# Side-chain edits in a minibinder against a Streptomyces HicB-like antitoxin

Target, the HicB-like antitoxin of a Streptomyces toxin-antitoxin system (possibly one domain of it): MSAYRVTARRAGDWWALEIPDLPGVFSQAKRLDRADEAAREAIAAMLDIEPEEIEVTVEPELPEEARRVLAQAEDARRAAREAADAEREAMRRAAAVLTRDLSQRDAGRVMGVSFQRVSQLLGSGSAAHRTSRREKPRTGRRVQR

Starting binder, 92 residues: SLKGLEGENQKKVYESMELLDSGKLKKLNLARFDEETELVETIKLELDESDGKPKIIATVKIYDPETDEREKEEQVFEGKTAEEVIEEVLSQ

The predicted pose of the binder on its target:
């Protein structure tokens, strides 16, 4: 599967499509949702391969203000994902610390989540495997989970 | 003139035709989605210098996205520029 970036430029009533990695390939479409088909067929014909072997990403060229506000939106979306990841990690750490001395039910009360959620935080995903290794104590007393 | 090629893209297409005529470019491909027919039309020009006489192989391909069917036709031109070949193919 070969992947190509396709730039789309508005030219009159058409989107003029170019492929930076393949000089000499030019395609166009009046609608952006049809640009993929036009570009894919043009690339396939140029390379003498099946269109199904080609993936395209059509990137419209936008006015500077539009590009700027879209970039700001993308940055905000990324920051939100990073904050959500940080929250999940902080909650996982809180569950681990609180359950050293509290039941999972009391830890949940303190954290504002269900005790089932506390249990999930302590044992889910790759963290579950690390928690399982903690049940093999070297001090002579086993901790069962 | 070249139908359906307008503005900035048309200039770059003419520049590529000159590169093909000089041998600096070996392949040129023009494609478009036609709103009236709902078909993808392509014209590929390939420079073939294998016989010592430069030839342009023009391949016209029609793709129907509704049926996923393709048709193509090739023609060989000697002694013509890329522009002349495209104009002749488009006149058919």
């Amino acid at each position: 599967m070969s992947a190509y970036r396709v730039t789309a430029r508005r030219a009159g009533d058409w989107w003029a499509l170019e492929i930076p990695d393949l000089p000499g390939v030019f395609s166009q479409a009046k609608r952006l949702d049809r640009a993929d088909e036009a570009a894919r067929e043009a690339i396939a014909a140029m390379l003498d391969i099946e269109p199904e072997e080609i993936e395209v990403t059509v990137e419209p060229e936008l006015p500077e203000e539009a590009r700027r506000v879209l970039a700001q939106a993308e940055d905000a979306r990324r920051a939100a994902r990073e904050a959500a990841d940080a929250e999940r990690e902080a909650m996982r750490r809180a569950a681990a610390v609180l359950t050293r001395d509290l039941s999972q039910r009391d830890a949940g009360r303190v954290m504002g989540v269900s005790f089932q959620r506390v249990s999930q935080l302590l044992g889910s995903g790759s963290a579950a495997h690390r928690t399982s290794r903690r049940e093999k104590p070297r001090t002579g007393r086993r901790v069962q989970r | 003139s070249l139908k359906g090629l307008e503005g900035e893209n048309q200039k770059k297409v003419y520049e590529s035709m000159e590169l093909l005529d000089s041998g600096k470019l070996k392949k040129l491909n023009l494609a478009r989605f036609d709103e009236e027919t709902e078909l993808v039309e392509t014209i590929k020009l390939e420079l073939d210098e294998s016989d010592g006489k430069p030839k342009i192989i023009a391949t016209v391909k029609i793709y129907d996205p509704e049926t996923d069917e393709r048709e193509k036709e090739e023609q060989v031109f000697e002694g013509k520029t890329a522009e002349e070949v495209i104009e002749e193919v488009l006149s058919q």

The site centred on a target strand running from Val25 to Ala29, with which the binder's first strand paired through backbone hydrogen bonds. The binder's first helix and the loop before it lay against target Glu18, Phe26 and Gln28, while its sheet also met the target helix bearing Glu41, Ala42, Ala45 and Met46.

All structures and binding outcomes here were computational estimates, and none was measured. Each variant was made from, and compared with, the best design so far, called the incumbent. Edits always refer to the binder.

1. E46Y left predicted binding essentially unchanged. Glu46, on the binder's second strand, had sat near the like-charged target Asp48, whereas tyrosine made no stable target contact. Removing the apparent repulsion brought no clear gain, suggesting that it had cost little. The starting design remained the incumbent.

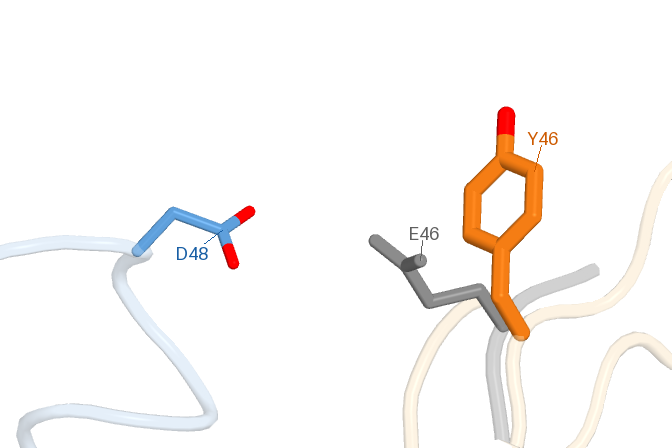
E46Y beside target Asp48, with the old side chain gray, the new one orange and target residues blue, as in all close-ups. These views use one predicted model apiece and draw its polar contacts as dashes; the text goes by what most predictions agree on, which may be fewer bonds.

2. A31S was predicted to improve binding and became the incumbent. In the first strand, alanine had rested against target Ser27 and Ala42. Serine kept the backbone pairing with target Phe26 and Gln28 and added a hydrogen bond to Ser27. Its small hydroxyl probably supplied a polar partner without crowding the paired strands.

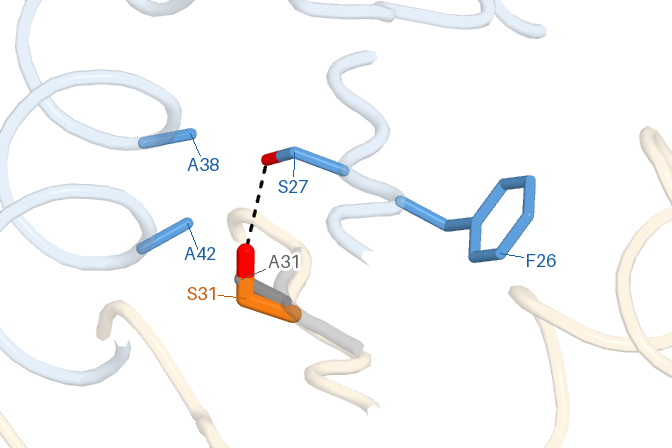
A31S with target Phe26, Ser27, Ala38 and Ala42.

3. With K12L, computed binding went down sharply. Lys12, in the binder's first helix, had both touched target Phe26 and formed a salt bridge with target Glu18. Leucine preserved only the contact with the ring, which suggested that the charge mattered greatly.

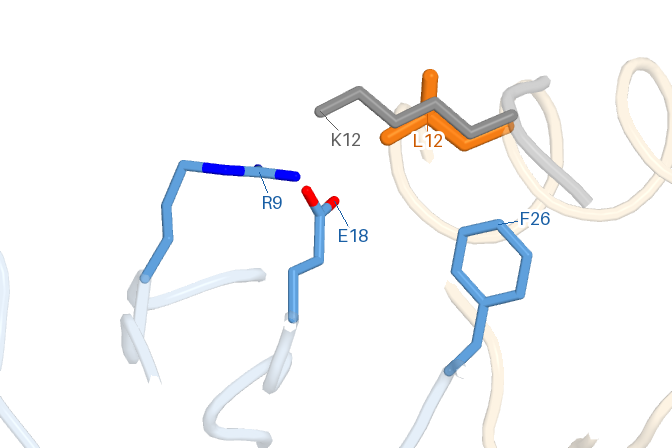
K12L with target Arg9, Glu18 and Phe26.

4. L5H was inferior by the score. The loop leucine had contacted target Gln28; histidine hydrogen-bonded to that residue and also reached Phe26 and Ser27. Elsewhere, binder Asn29 lost its hydrogen bond to the backbone of target Ala42. The richer local contacts may have come at the expense of the wider fit.

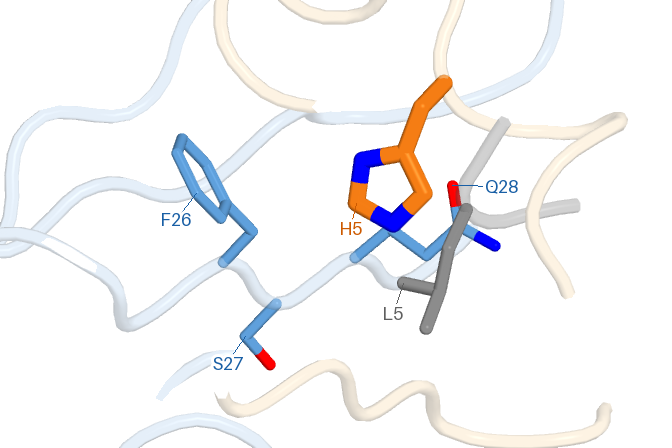
L5H with target Phe26, Ser27 and Gln28, the old binder laid onto the new pose.

5. E8L greatly improved predicted binding and was carried forward with A31S. The loop glutamate had only grazed target Arg9. Leucine settled against target Phe26, Ser27 and Gln28, with a backbone hydrogen bond to Gln28. Binder Gly7 and Asn9 also gained hydrogen bonds, to target Gln28 and Glu18 respectively. A nonpolar anchor probably helped seat the whole loop, although binder Leu5 and Arg32 gave up some packing.

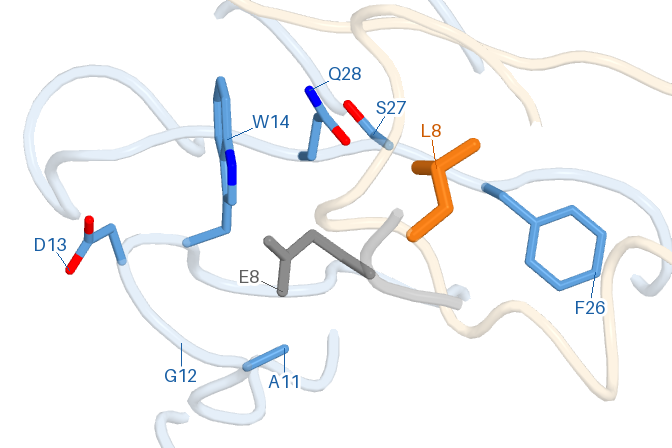
E8L with nearby target residues, including Trp14, Phe26, Ser27 and Gln28.

6. K44R was predicted to be tolerated, without enough change to replace the incumbent. On the second strand, arginine reproduced lysine's salt bridge with target Asp48 and its hydrogen bond to the backbone of target Ala45. It added packing against Ala45, but the two cations appeared interchangeable.

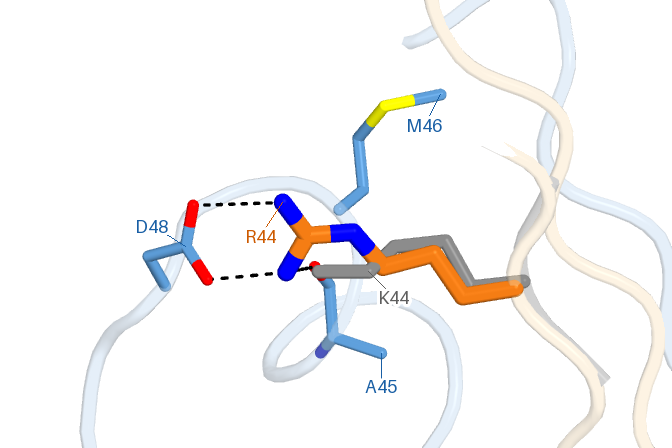
K44R with target Ala45, Met46 and Asp48.

7. V13L was predicted to impair binding. Both side chains reached from the first helix to target Phe26, so the contacts did not explain the decline. Possibly the longer leucine fitted less comfortably beside a ring already surrounded by binder residues.

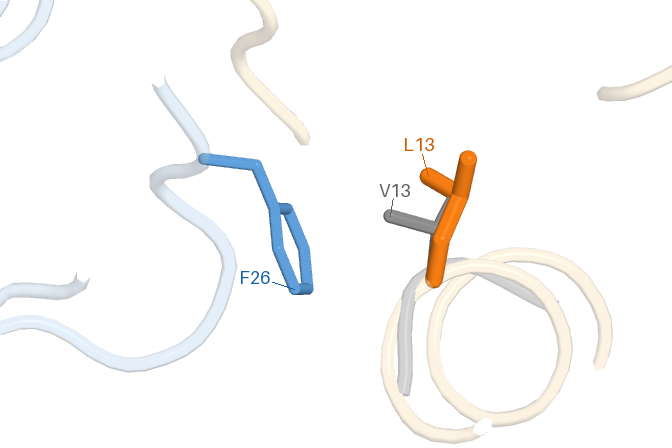
V13L with target Phe26.

8. After N9H, computed binding stayed about level, and the incumbent stood. The loop asparagine had hydrogen-bonded to target Glu18, while histidine only brushed Ala16 and Glu18. Either that bond was dispensable or new packing, including that of binder Lys12 against Glu18, compensated.

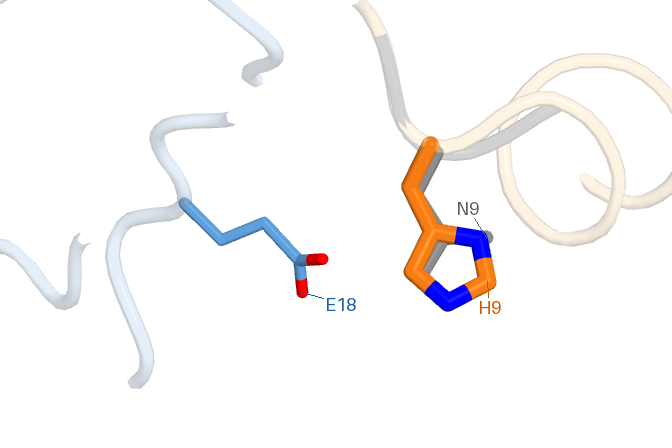
N9H with target Glu18.

9. N29L was predicted to be severely damaging. Asn29, in the binder's first strand, had paired its backbone with target Gly24 and Phe26 and nestled against Val25 and Ala42. The variant could not be placed reliably on the target, leaving no new contacts to interpret. Leucine's shape may have disturbed the pairing, but that was conjecture.

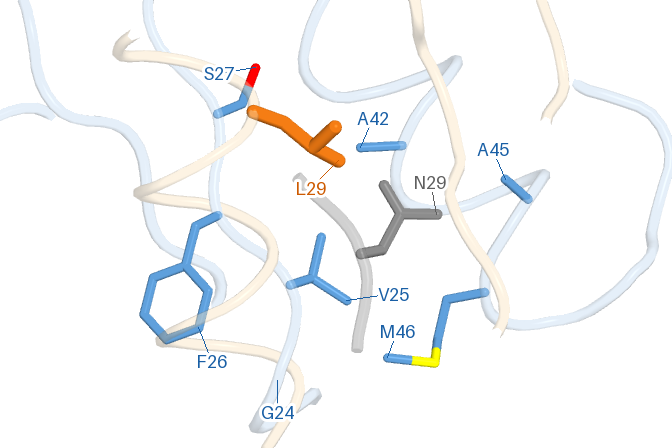
N29L laid onto the earlier design's pose, with target Gly24 to Ser27, Ala42, Ala45 and Met46.

10. G7L strongly reduced predicted binding. The loop glycine's backbone hydrogen bond to target Gln28 gave way to a glancing contact. Next door, binder Leu8 left target Phe26 and Ser27 for Ala11, Trp14 and Ala16. The added bulk seemed to have pulled the loop's anchor out of place.

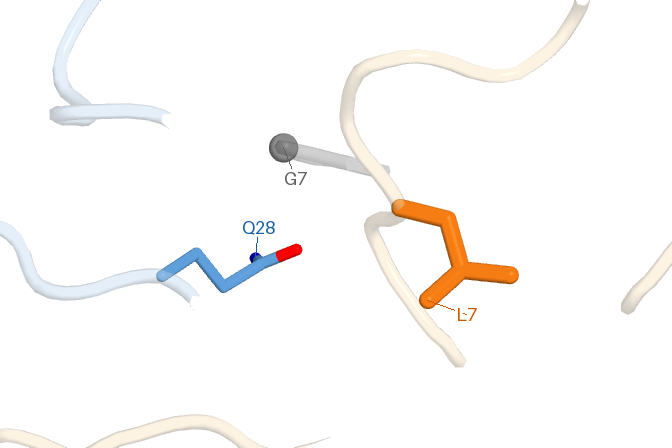
G7L with target Gln28, the old binder laid onto the new pose.

11. Computed binding went down with E35Y. In the loop after the first strand, glutamate had lain against target Lys30 and Arg31, forming a salt bridge with the latter. Tyrosine spread onto target Ala29 and Arg34 and hydrogen-bonded to the backbone of Lys30 and Arg31. On this basic patch, broader contact apparently could not replace a complementary charge.

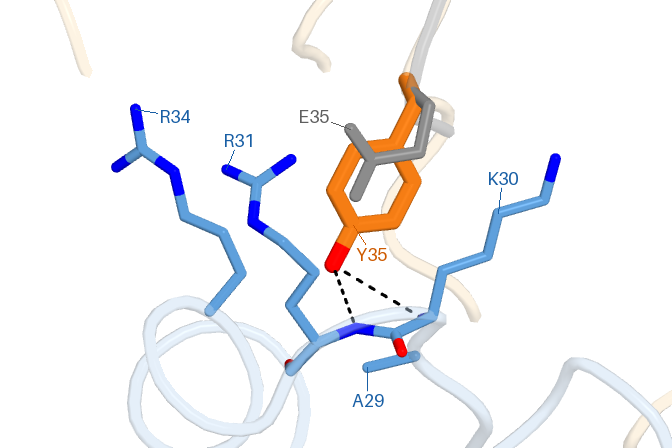
E35Y with target Ala29, Lys30, Arg31 and Arg34.

12. L8Q was inferior to the incumbent by the score. Glutamine still touched target Phe26 and Gln28 and offered Gln28 a hydrogen bond, but leucine's packing on Ser27 and backbone bond to Gln28 were gone. Together with the earlier glutamate, this pointed to a preference for a nonpolar side chain in this part of the loop.

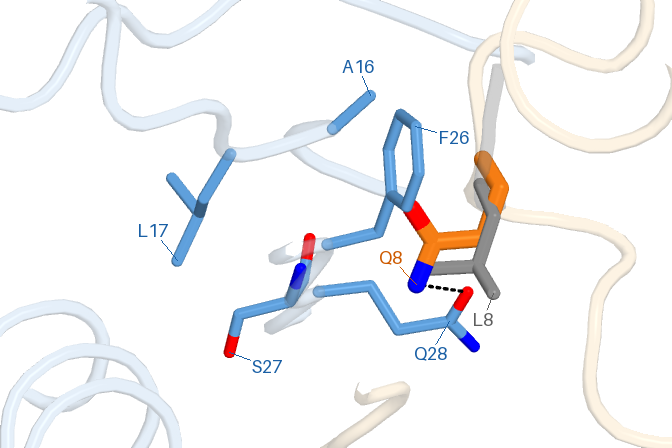
L8Q with target Ala16, Leu17, Phe26, Ser27 and Gln28.

13. L5P reduced predicted binding. Binder Leu5 by now scarcely reached target Gln28, and proline made no lasting contact. More tellingly, binder Gly4 and Gly7 lost their backbone hydrogen bonds to Gln28. Proline restricts backbone geometry and probably bent the loop away from the shape those bonds required.

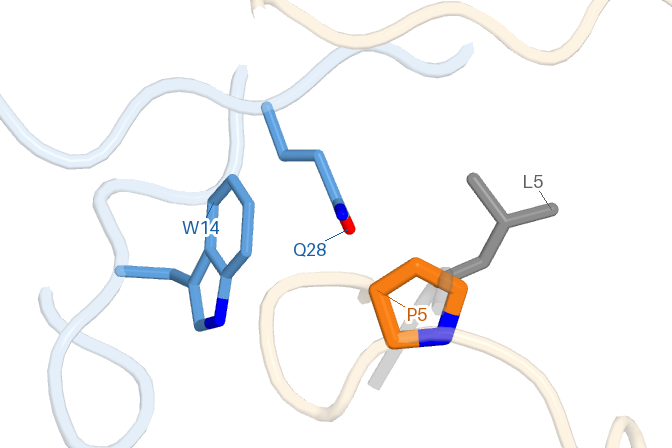
L5P with target Trp14 and Gln28.

14. K12F was predicted to impair binding severely. Phenylalanine retained the helix's contact with target Phe26 but could not form lysine's salt bridge with target Glu18. An aromatic and an aliphatic replacement had now fared alike, strengthening the case for a positive charge here.

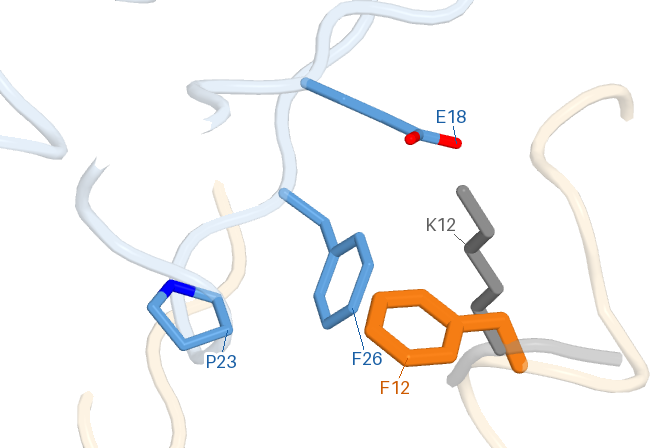
K12F with target Glu18, Pro23 and Phe26.

15. K44H made little difference to predicted binding and was not kept. Histidine leaned on target Met46, giving up lysine's bonds to target Ala45 and Asp48. Binder Lys27 also lost its salt bridge with Asp48, while binder Glu46 no longer sat close to that like charge. The charges around Asp48 thus seemed to contribute little on balance.

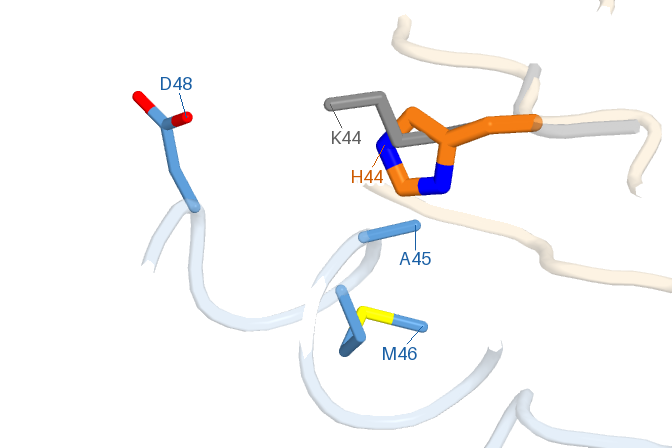
K44H with target Ala45, Met46 and Asp48.

16. L8V was predicted to be tolerated, roughly matching the incumbent, which kept its leucine. Valine preserved the packing against target Phe26, Ser27 and Gln28 and the backbone bond to Gln28, although binder Asn9 lost its bond to target Glu18. A smaller nonpolar side chain appeared sufficient to anchor the loop.

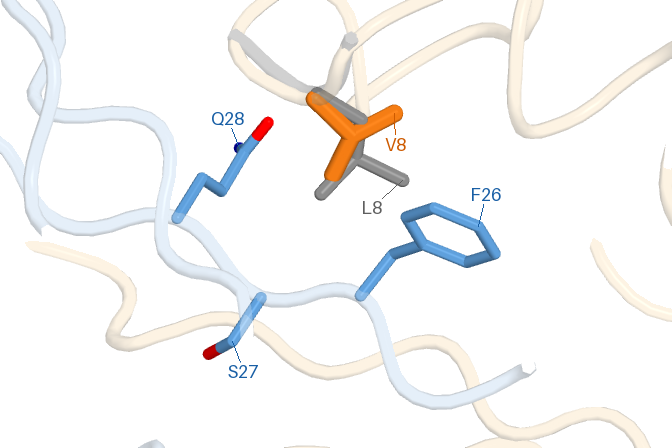
L8V with target Phe26, Ser27 and Gln28.

17. S31V lowered computed binding. In the incumbent, serine hydrogen-bonded to both target Ser27 and the backbone of target Ala38. Valine replaced these bonds with packing against Ser27 and Ala42, and binder Leu8 and Lys27 lost polar contacts too. Serine had now outperformed both alanine and valine, most likely because of its hydroxyl.

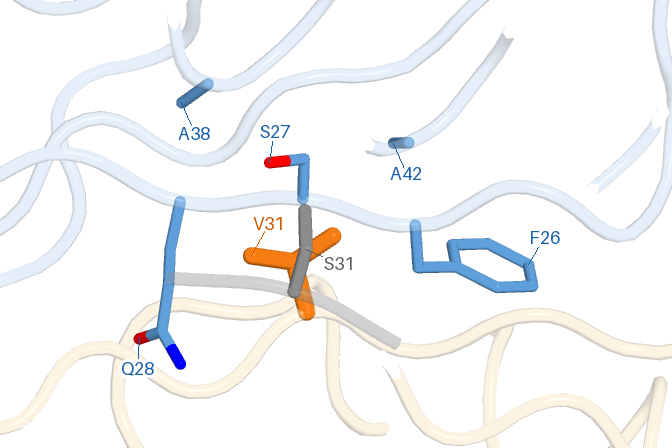
S31V with target Phe26, Ser27, Gln28, Ala38 and Ala42.

18. N29V was predicted to be advantageous and joined the incumbent. Valine maintained the backbone pairing with target Gly24 and Phe26, while packing shifted from target Val25 and Ala42 to the nonpolar helix face of Ala42, Ala45 and Met46. Given leucine's result, hydrophobicity alone could not explain the gain. Valine is shorter and branches at the beta carbon, which favors strands and may have let it fit.

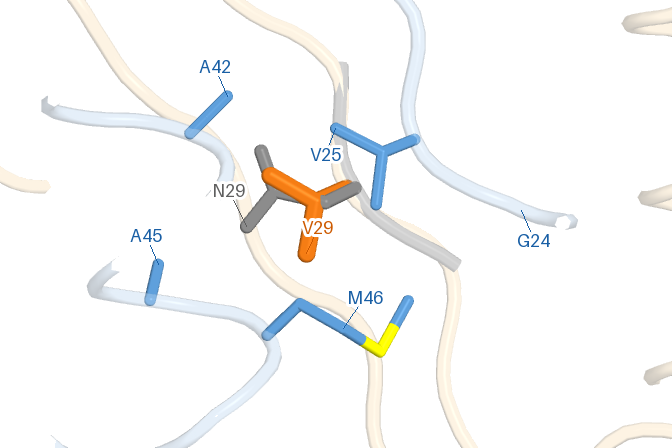
N29V with target Gly24, Val25, Ala42, Ala45 and Met46.

19. With G7A, predicted binding was about unchanged, so glycine stayed. Alanine kept the loop's backbone hydrogen bond to target Gln28 and added packing against Trp14 and Gln28, while binder Asn9 lost its bond to target Glu18. The position seemed to have room for a methyl group, though not for leucine.

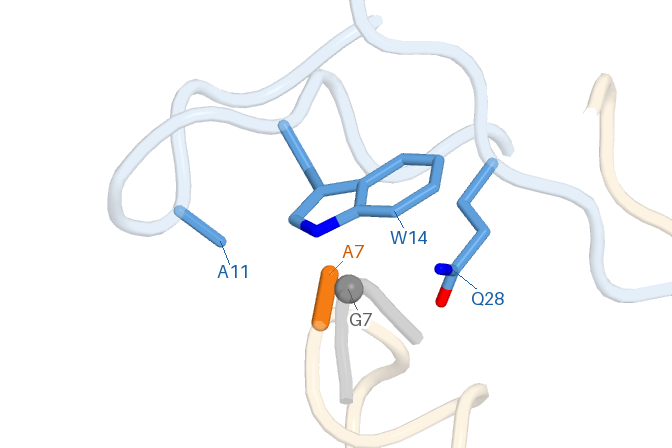
G7A with target Ala11, Trp14 and Gln28.

The best design overall was variant 18, which combined E8L, N29V and A31S and had greatly improved predicted binding relative to the start.

Its sequence: SLKGLEGLNQKKVYESMELLDSGKLKKLVLSRFDEETELVETIKLELDESDGKPKIIATVKIYDPETDEREKEEQVFEGKTAEEVIEEVLSQ

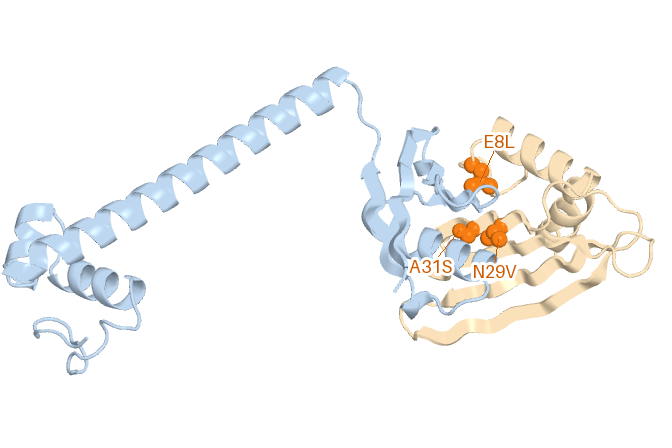
The final complex, with the target pale blue, the binder pale orange and the side chains changed by E8L, N29V and A31S as orange spheres.

Taken together, the predictions favored a binder that paired a strand with the target backbone from Gly24 to Gln28 and surrounded target Phe26 with side chains. On that binder strand, they preferred a compact valine at position 29, facing the target helix, and a small hydrogen-bonding serine at position 31. In the binder's early loop, they favored leucine or valine at position 8 beside glycine or alanine at position 7. Complementary charge appeared important at binder Lys12, opposite target Glu18, and at binder Glu35, opposite target Arg31, whereas binder positions 9, 44 and 46 tolerated the edits tried.

The predictions argued most strongly against leucine at binder positions 7 and 29 and against nonpolar replacements for Lys12. They also disfavored glutamate or glutamine at 8, histidine or proline at 5, leucine in place of Val13, alanine or valine at 31, and tyrosine at 35. Extra contacts alone were a poor guide: the favored side chains suited their local surface while preserving the strand pairing, the seating of the loop and the salt bridges to target Glu18 and Arg31.